# Reading a nanobody interface with a fly SCP domain, step by step

The target is an SCP domain-containing protein from Drosophilinae, possibly just one domain of it: MPTKQQSIPSTHARTPGPRGQDTKDNNERFLKEVFVATNKYRAMHGCPALTINNELNKLAQDWANHLRDKNAMSHRPNPKYGENIFLSGGMDVTGDLPVEMWYREIISYNFDKSDFTPTSGHFTQLIWKSCKEMGSGVARK

The starting binder is a nanobody (VHH): QVQLQESGGGLVQPGGSLRLSCAASGSISSIKTLGWYRQPPGKQREWVATINKKGKTAYADSVKGRFAISRDNAKNTVYLQMNDLKPEDTAVYYCNAFRGYRASWGQGTQVTVSS

Structure prediction before any mutation:
């Protein structure tokens, strides 16, 4: 069946501690944590695991950089793919935290026992069963 | 953006109780998701409990039946009642508000469960 590409969110923090410095190693660790947490929650809902798509990574990173540079929190205009965004100011967070927070919002408002009806944009990106690929980006100040 | 200030942490014996409070600098009535996270020594921050705008609650398996989250919109305050505390509950507890894709955190309050 056709794959819906999913853009997974960017984060940025003001003055990070040792884990929050804008280095290649820190960013790779953060994005791996996003990936692992995403697939953890997908597995809990019977969704196929996502695989990484480098073009989606590039798109996500470009938007993360845009949000950092504009000090803004808005979705990409006219997006082609599902998109989650996240900001944490003044504190370092690991990549699993944005995913956890999106998941808890989704469950509290959208999930019920009889029918599953999405009412949040975060839901369609995180546990959409037909989605097969993801990308993510992180920008720091 | 809302500022959050936790209080109520301390040293308690196993089996004891504490109530954590989180005072917000502004109205919490419109905030969709309020919660508590904790960071045990040497571990990553982990989710403890959330409460949504309609008052629906959810808990991590490790605290179900022992902890209760509540929100008082009139006082702009979130609470975490912690009962039957165990050494494994020792952590810095962080209040969290999630609004407009932005996570706001308090500074944390230390809870130590030790005999």
């Amino acid at each position: 069946m056709p794959t819906k590409q999913q853009s997974i969110p960017s984060t940025h923090a003001r003055t990070p501690g040792p884990r929050g410095q804008d280095t290649k190693d820190n960013n790779e660790r953060f994005l791996k944590e996003v990936f692992v947490a995403t697939n953890k929650y997908r597995a809990m809902h019977g969704c196929p695991a996502l695989t990484i798509n480098n073009e989606l990574n590039k798109l996500a990173q470009d938007w993360a950089n845009h949000l950092r540079d504009k000090n803004a929190m808005s979705h990409r205009p006219n997006p082609k793919y599902g998109e989650n965004i996240f900001l944490s100011g003044g504190m370092d967070v690991t990549g699993d935290l944005p995913v956890e927070m999106w998941y808890r919002e989704i469950i509290s408002y959208n999930f019920d026992k009889s029918d599953f009806t999405p009412t949040s944009g975060h839901f369609t990106q995180l546990i959409w069963k037909s989605c097969k690929e993801m990308g993510s980006g992180v920008a720091r100040k | 953006q809302v500022q959050l200030q936790e209080s109520g942490g301390g040293l308690v014996q196993p089996g004891g109780s504490l109530r954590l409070s989180c005072a917000a600098s502004g109205s919490i009535s419109s905030i969709k998701t309020l919660g508590w996270y904790r960071q045990p020594p040497g571990k990553q921050r982990e989710w403890v409990a959330t409460i949504n705008k309609k008052g629906k609650t959810a808990y991590a398996d490790s605290v179900k039946g022992r902890f209760a989250i509540s929100r008082d919109n009139a006082k702009n305050t979130v609470y975490l009642q912690m009962n039957d505390l165990k050494p494994e509950d020792t952590a810095v507890y962080y209040c969290n508000a999630f609004r407009g894709y932005r996570a706001s955190w308090g500074q944390g309050t230390q809870v130590t469960v030790s005999s």

Numbering runs sequentially along each chain, with no antibody scheme. All structures and binding effects here are predicted by computer, and none has been measured.

The site has two main parts. The target strand from Ile85 to Gly89 lies alongside the binder's CDR3, with target Leu87 making backbone hydrogen bonds to it. Beside the strand, a helical surface presents target Leu97, Glu100, Met101, Arg104 and Glu105. Binder framework residues Tyr37, Trp47 and Trp105 cover much of this surface, and Lys32 in CDR1 forms a salt bridge with target Glu105.

## Step 1: Positions 33, 52 and 103

After p.Thr33Asn, p.Asn52Val and p.Ala103Asn, predicted affinity is lower than for the starting design. In CDR3, Asn103 adds hydrogen bonds to target Ser88 and Gly89. In CDR2, residue 52 trades target Tyr109 for Ile107, and binder Lys32 and Lys53 also lose Tyr109. Asn33 in CDR1 only grazes the target. The new bonds may not repay the cost of taking an amide out of water.

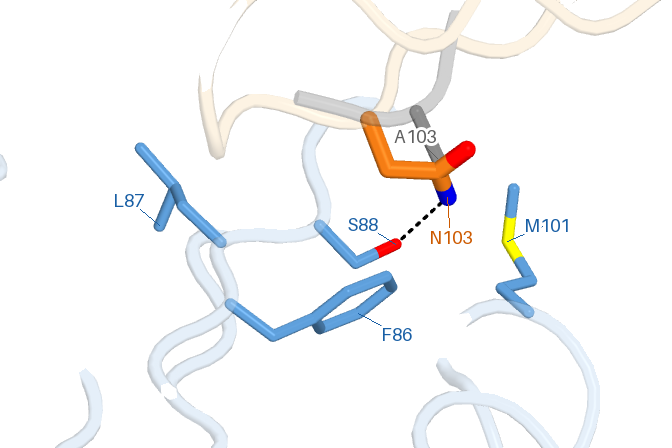
The p.Ala103Asn replacement, old side chain gray and new orange, with target Phe86, Leu87, Ser88 and Met101 in blue. Dashes in these pictures mark polar contacts in a single prediction; a bond that most other predictions lack is treated as absent in the text.

## Step 2: Positions 101, 102 and 103

Under p.Tyr101Phe, p.Arg102Glu and p.Ala103Gln, predicted affinity moves sharply downward. The original residues all lie along the target strand, but the variant has no reliable placement, so its contacts cannot explain the drop.

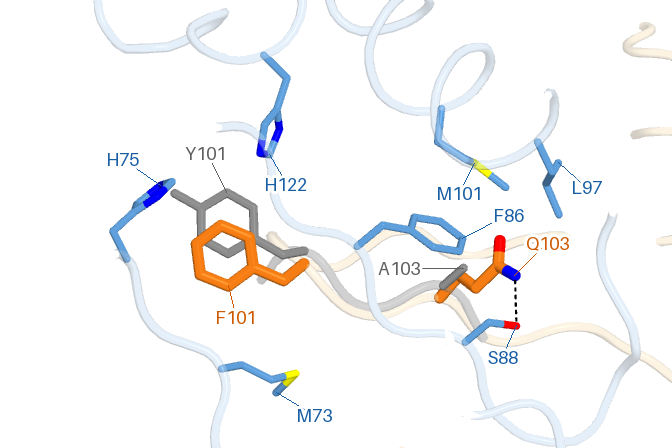
The p.Tyr101Phe and p.Ala103Gln replacements with target His75, Phe86 and Met101.

## Step 3: Positions 33 and 98

With p.Thr33Leu and p.Phe98Tyr in place, the binder is predicted to outperform the starting design. Leu33 rests against target Glu105, which threonine hardly reached. Tyr98 in CDR3 keeps the ring's contacts with target Phe86 and Met101, loses Trp102, and hydrogen-bonds to Glu105 and His122.

A hydroxyl plausibly suits this boundary between greasy and polar surface, though either replacement could be responsible. Binder Lys32 and Asn52 give up target Tyr109, so that contact seems dispensable. Both replacements carry forward.

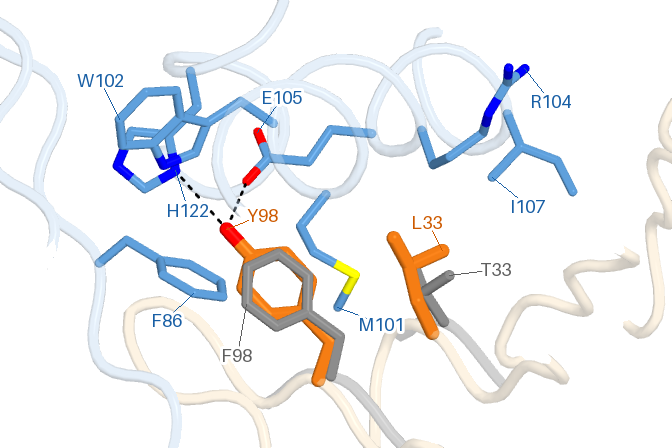
The p.Phe98Tyr and p.Thr33Leu replacements with target Phe86, Met101, Glu105 and His122.

## Step 4: Positions 101 and 104

The p.Tyr101Phe and p.Ser104Gly variant looks, in prediction, neither better nor worse than the best design so far. Phe101 keeps target Met73, Ile85 and the Leu87 backbone bond, but loses His122 and His75, including the hydrogen bond to the latter. The tyrosine hydroxyl therefore seems optional. Binder residue 104 just brushes target Gly89 either way. Neither replacement is kept.

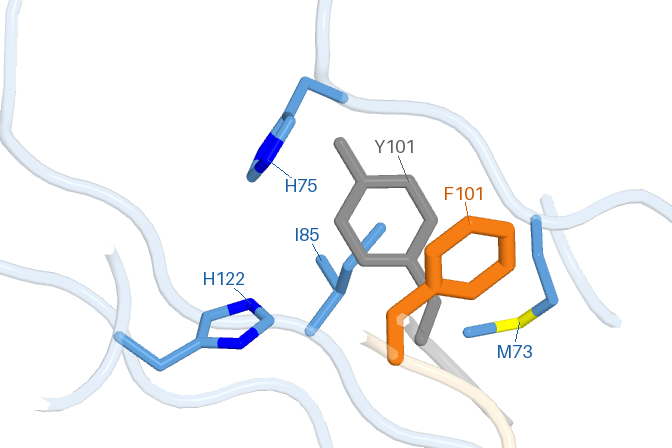
The p.Tyr101Phe replacement with target Met73, His75, Ile85 and His122.

## Step 5: Positions 96, 101 and 103

As a result of p.Asn96Asp, p.Tyr101Arg and p.Ala103Gly, computed affinity decreases steeply. No dependable pose emerges. Binder Asn96 sat against target Met101 and Ala103 against Phe86, so putting a charge beside the first and removing a methyl from the second could both be costly.

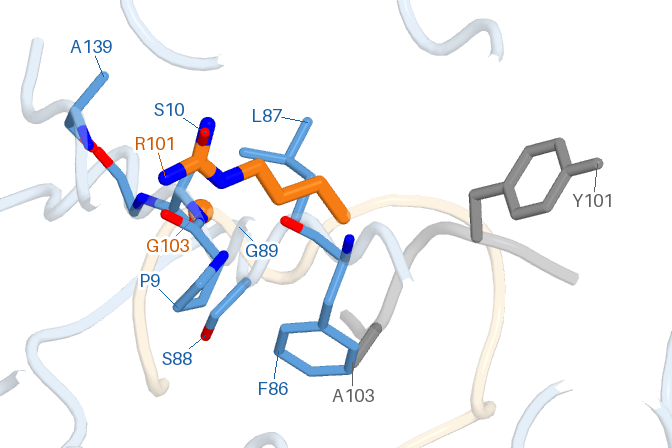
The p.Tyr101Arg and p.Ala103Gly replacements, laid onto the earlier design's pose, with target Phe86, Leu87, Ser88 and Gly89.

## Step 6: Positions 33 and 101

With p.Leu33Ile and p.Tyr101Leu, the modelled binder appears to bind much less tightly. Ile33 still touches target Glu105. Leu101 keeps target Met73 and Ile85 while losing both histidines, and binder Gln44 loses target Glu33 and Thr94. Phe101 gave up the same histidines without apparent harm, so the contacts do not explain a fall this large.

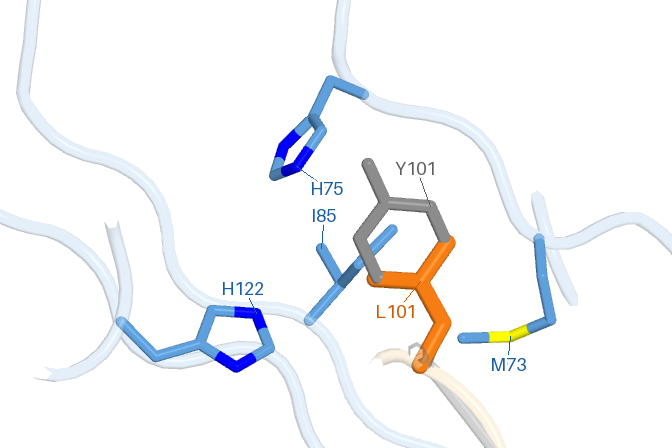
The p.Tyr101Leu replacement with target Met73, His75, Ile85 and His122.

## Step 7: Positions 50 and 101

After p.Thr50Ile and p.Tyr101Lys, predicted affinity is about the same. Ile50 in CDR2 adds target Arg104 to the Ile107 contact threonine made. Lys101 leaves the histidines but holds target Met73, Ile85 and the Leu87 backbone, presumably packing through its long hydrocarbon stem. A ring is apparently not essential here, although Ile50 could be masking a cost. Neither is retained.

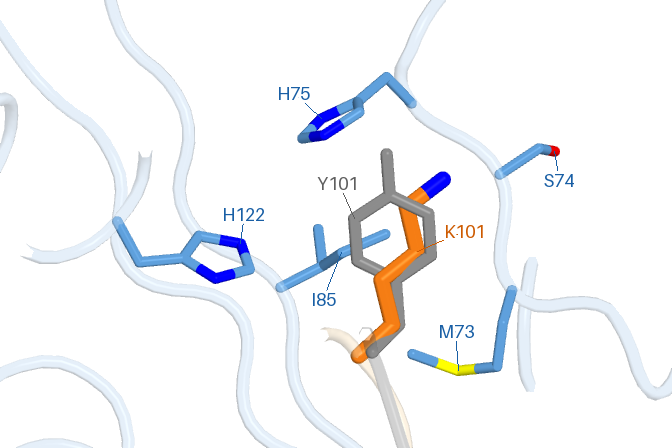
The p.Tyr101Lys replacement with target Met73, His75, Ile85 and His122.

## Step 8: Positions 96 and 103

Under p.Asn96Gln and p.Ala103Gly, modelled affinity moves far downward. Gln96 touches target Met101 as asparagine did. Gly103 keeps its backbone bonds to target Leu87 and Gly89 but has no side chain to offer Phe86, and binder Tyr98 loses its bond to target His122. Lost packing and a floppier strand are plausible causes, though Gln96 may contribute.

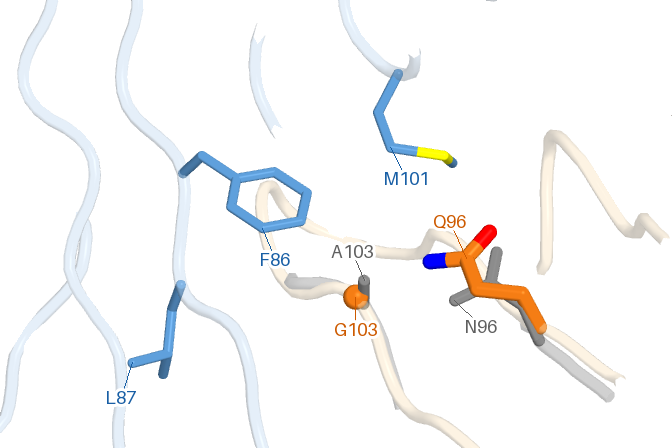
The p.Ala103Gly and p.Asn96Gln replacements with target Phe86, Leu87 and Met101.

## Step 9: Positions 50 and 96

With p.Thr50Val and p.Asn96Val in place, the binder roughly matches the best design so far in predicted affinity. Val50 shifts from target Ile107 to Arg104, while binder Leu33 and Asn52 pick up Ile107. Val96 has no lasting target contact, suggesting that asparagine's touch on target Met101 is worth little. The pair is not carried forward.

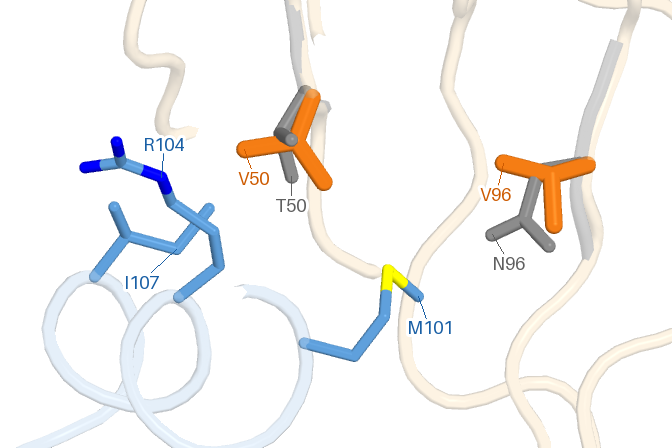
The p.Thr50Val and p.Asn96Val replacements with target Met101, Arg104 and Ile107.

## Step 10: Positions 101 and 103

The p.Tyr101Pro and p.Ala103Trp variant looks like a far weaker predicted binder than the best design so far. Its position on the target is uncertain, leaving only chemistry to go on. Proline lacks the backbone NH used in strand pairing, and tryptophan may be too bulky for alanine's place against target Phe86.

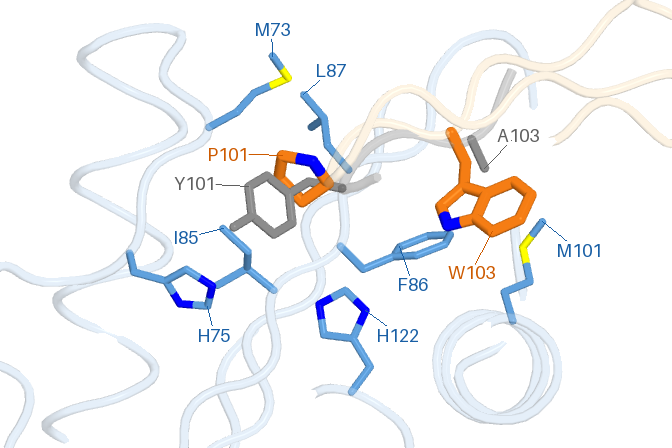
The p.Tyr101Pro and p.Ala103Trp replacements with target Ile85, Phe86 and Leu87.

## Step 11: Positions 33 and 101

As a result of p.Leu33Gln and p.Tyr101Leu, predicted affinity decreases. Gln33 moves from target Glu105 to Ile107, and Leu101 again keeps target Met73 and Ile85 without the histidines. The drop is smaller than in step 6, which has the same Leu101, so residue 33 seems to matter. Leucine at 101 remains a suspect, but is never tested alone.

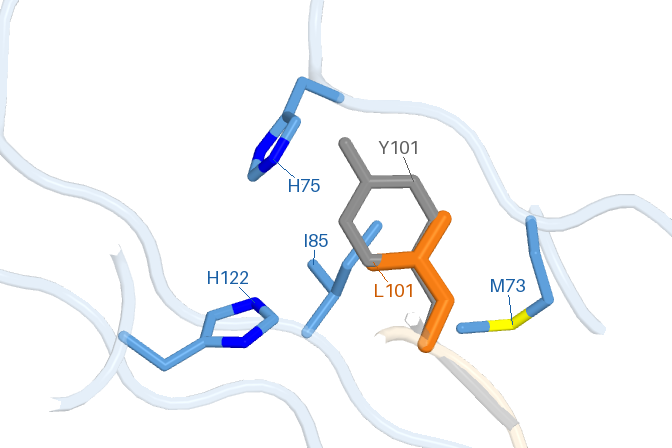
The p.Tyr101Leu replacement with target Met73, His75, Ile85 and His122.

## Step 12: Positions 58 and 101

With p.Ala58Tyr and p.Tyr101Trp, the binder is predicted to bind far less tightly. Tyr58 in CDR2 extends alanine's contact with target Ile107 to Ser108 and Phe111. Trp101 keeps only target Ile85 and the Leu87 backbone bond, and binder Tyr98 loses its bond to target His122. Either larger ring may be nudging CDR3 out of position.

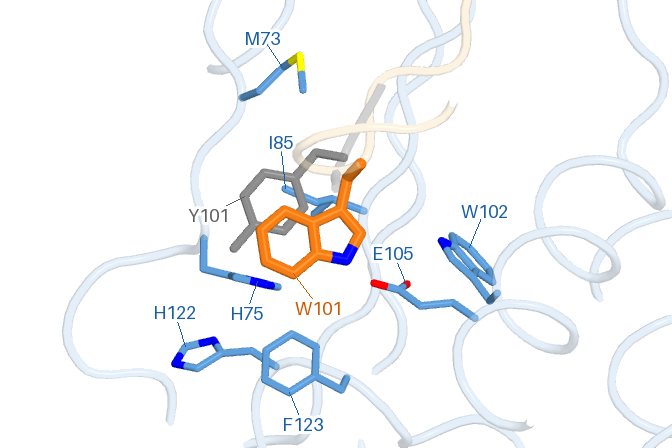
The p.Tyr101Trp replacement with target Met73, His75, Ile85 and His122.

## Step 13: Positions 58, 101 and 102

After p.Ala58Phe, p.Tyr101Ser and p.Arg102Asp, computed affinity is much lower. The variant cannot be placed with confidence. Serine may be too short to cover target Met73 and Ile85, and aspartate is a poor neighbor for target Leu87. Phe58, added where alanine met target Ile107, could also be at fault.

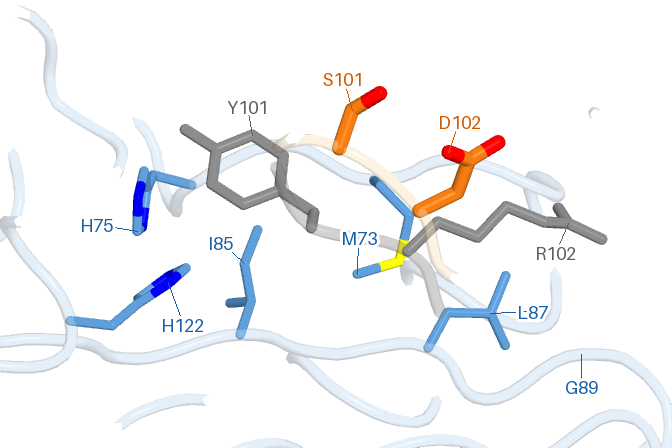
The p.Tyr101Ser and p.Arg102Asp replacements, laid onto the earlier design's pose, with target Met73, Ile85 and Leu87.

## Step 14: Positions 30, 102 and 103

Under p.Ser30Gly, p.Arg102Val and p.Ala103Val, predicted affinity moves upward. Residue 30 in CDR1 has no stable target contact before or after. Val102 takes over arginine's contact with target Leu87. Val103 keeps target Phe86 and both backbone bonds, and adds packing against Ser88. Binder Tyr37 also gains a hydrogen bond to target Glu100.

Valine favors an extended backbone, so the pair may steady the strand pairing while supplying compact hydrophobic surface. The individual contributions are unresolved, and all three replacements carry forward.

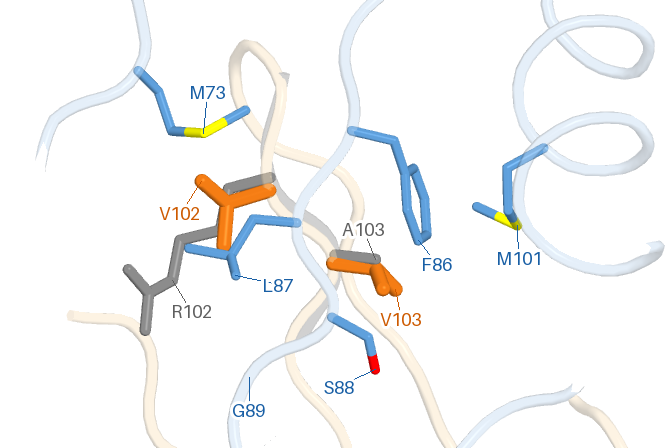
The p.Ala103Val and p.Arg102Val replacements with target Phe86, Leu87, Ser88 and Gly89.

## Step 15: Positions 50 and 103

With p.Thr50Asp and p.Val103Gln in place, the binder is predicted to fall far short of the best design so far. Asp50 exchanges target Ile107 for a salt bridge with Arg104. Gln103 touches target Phe86 and Met101 but loses the backbone bonds to Leu87 and Gly89. The salt bridge probably cannot make up for that weakened pairing, and burying aspartate may carry its own cost.

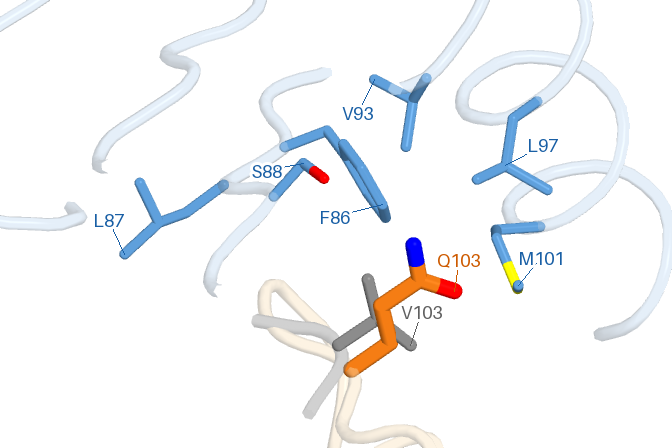
The p.Val103Gln replacement with target Phe86, Leu87, Ser88 and Met101.

## Step 16: Positions 32, 98 and 100

The p.Lys32Leu, p.Tyr98Glu and p.Gly100Met variant looks much worse in predicted binding than the best design so far. Leu32 gives up the salt bridge to target Glu105. Glu98 loses the ring's packing and hydrogen bonds and puts a negative charge near that same glutamate. Met100, like glycine, only skims target His122. Trading attraction for repulsion at target Glu105 is a likely contributor.

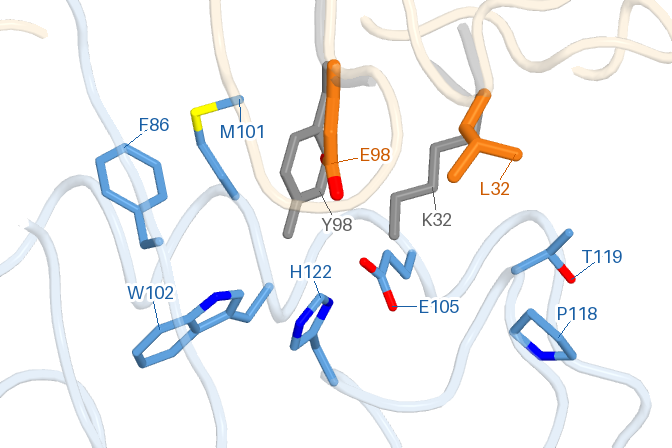
The p.Tyr98Glu and p.Lys32Leu replacements with target Phe86, Met101, Glu105 and His122.

## The resulting design

The best design overall comes from step 14. It combines p.Ser30Gly, p.Thr33Leu, p.Phe98Tyr, p.Arg102Val and p.Ala103Val, and is predicted to bind far better than the start, with a confidently modelled interface.

Its sequence is: QVQLQESGGGLVQPGGSLRLSCAASGSISGIKLLGWYRQPPGKQREWVATINKKGKTAYADSVKGRFAISRDNAKNTVYLQMNDLKPEDTAVYYCNAYRGYVVSWGQGTQVTVSS

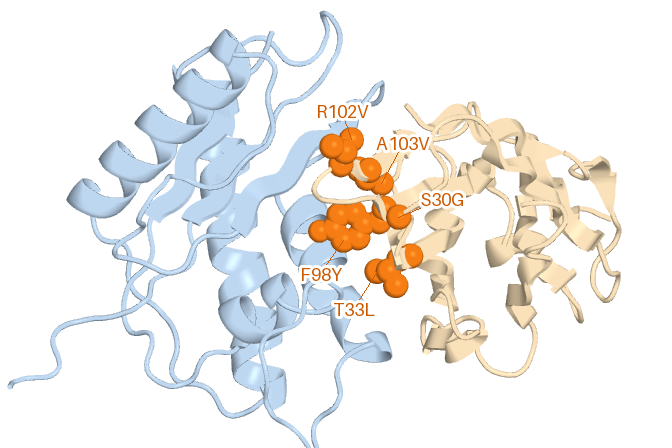
The whole final complex, target pale blue and binder pale orange, with side chains that differ from the start as orange spheres.

## What this target wants

The predictions favor a CDR3 that pairs with the backbone of target Leu87 and Gly89, with compact hydrophobic residues such as valine at binder positions 102 and 103. Variants with glycine, an amide or tryptophan at 103, or an acid at 102, all fare worse, though always alongside other replacements. Binder position 101 needs to cover target Met73 and Ile85. Tyrosine works there, phenylalanine and lysine look tolerable, and no other residue tried appears in a competitive variant.

Around target Glu105, the predictions favor binder Lys32 for charge, Leu33 for packing, and Tyr98 to hydrogen-bond while covering target Phe86 and Met101. An acid at binder 98 looks best avoided, as do aspartate at 50 and large rings at 58. Binder framework residues Tyr37, Arg45, Trp47, Tyr94 and Trp105 complete the modelled interface over the helix and the loop around target Met91. They are never varied, so keeping them is the cautious choice.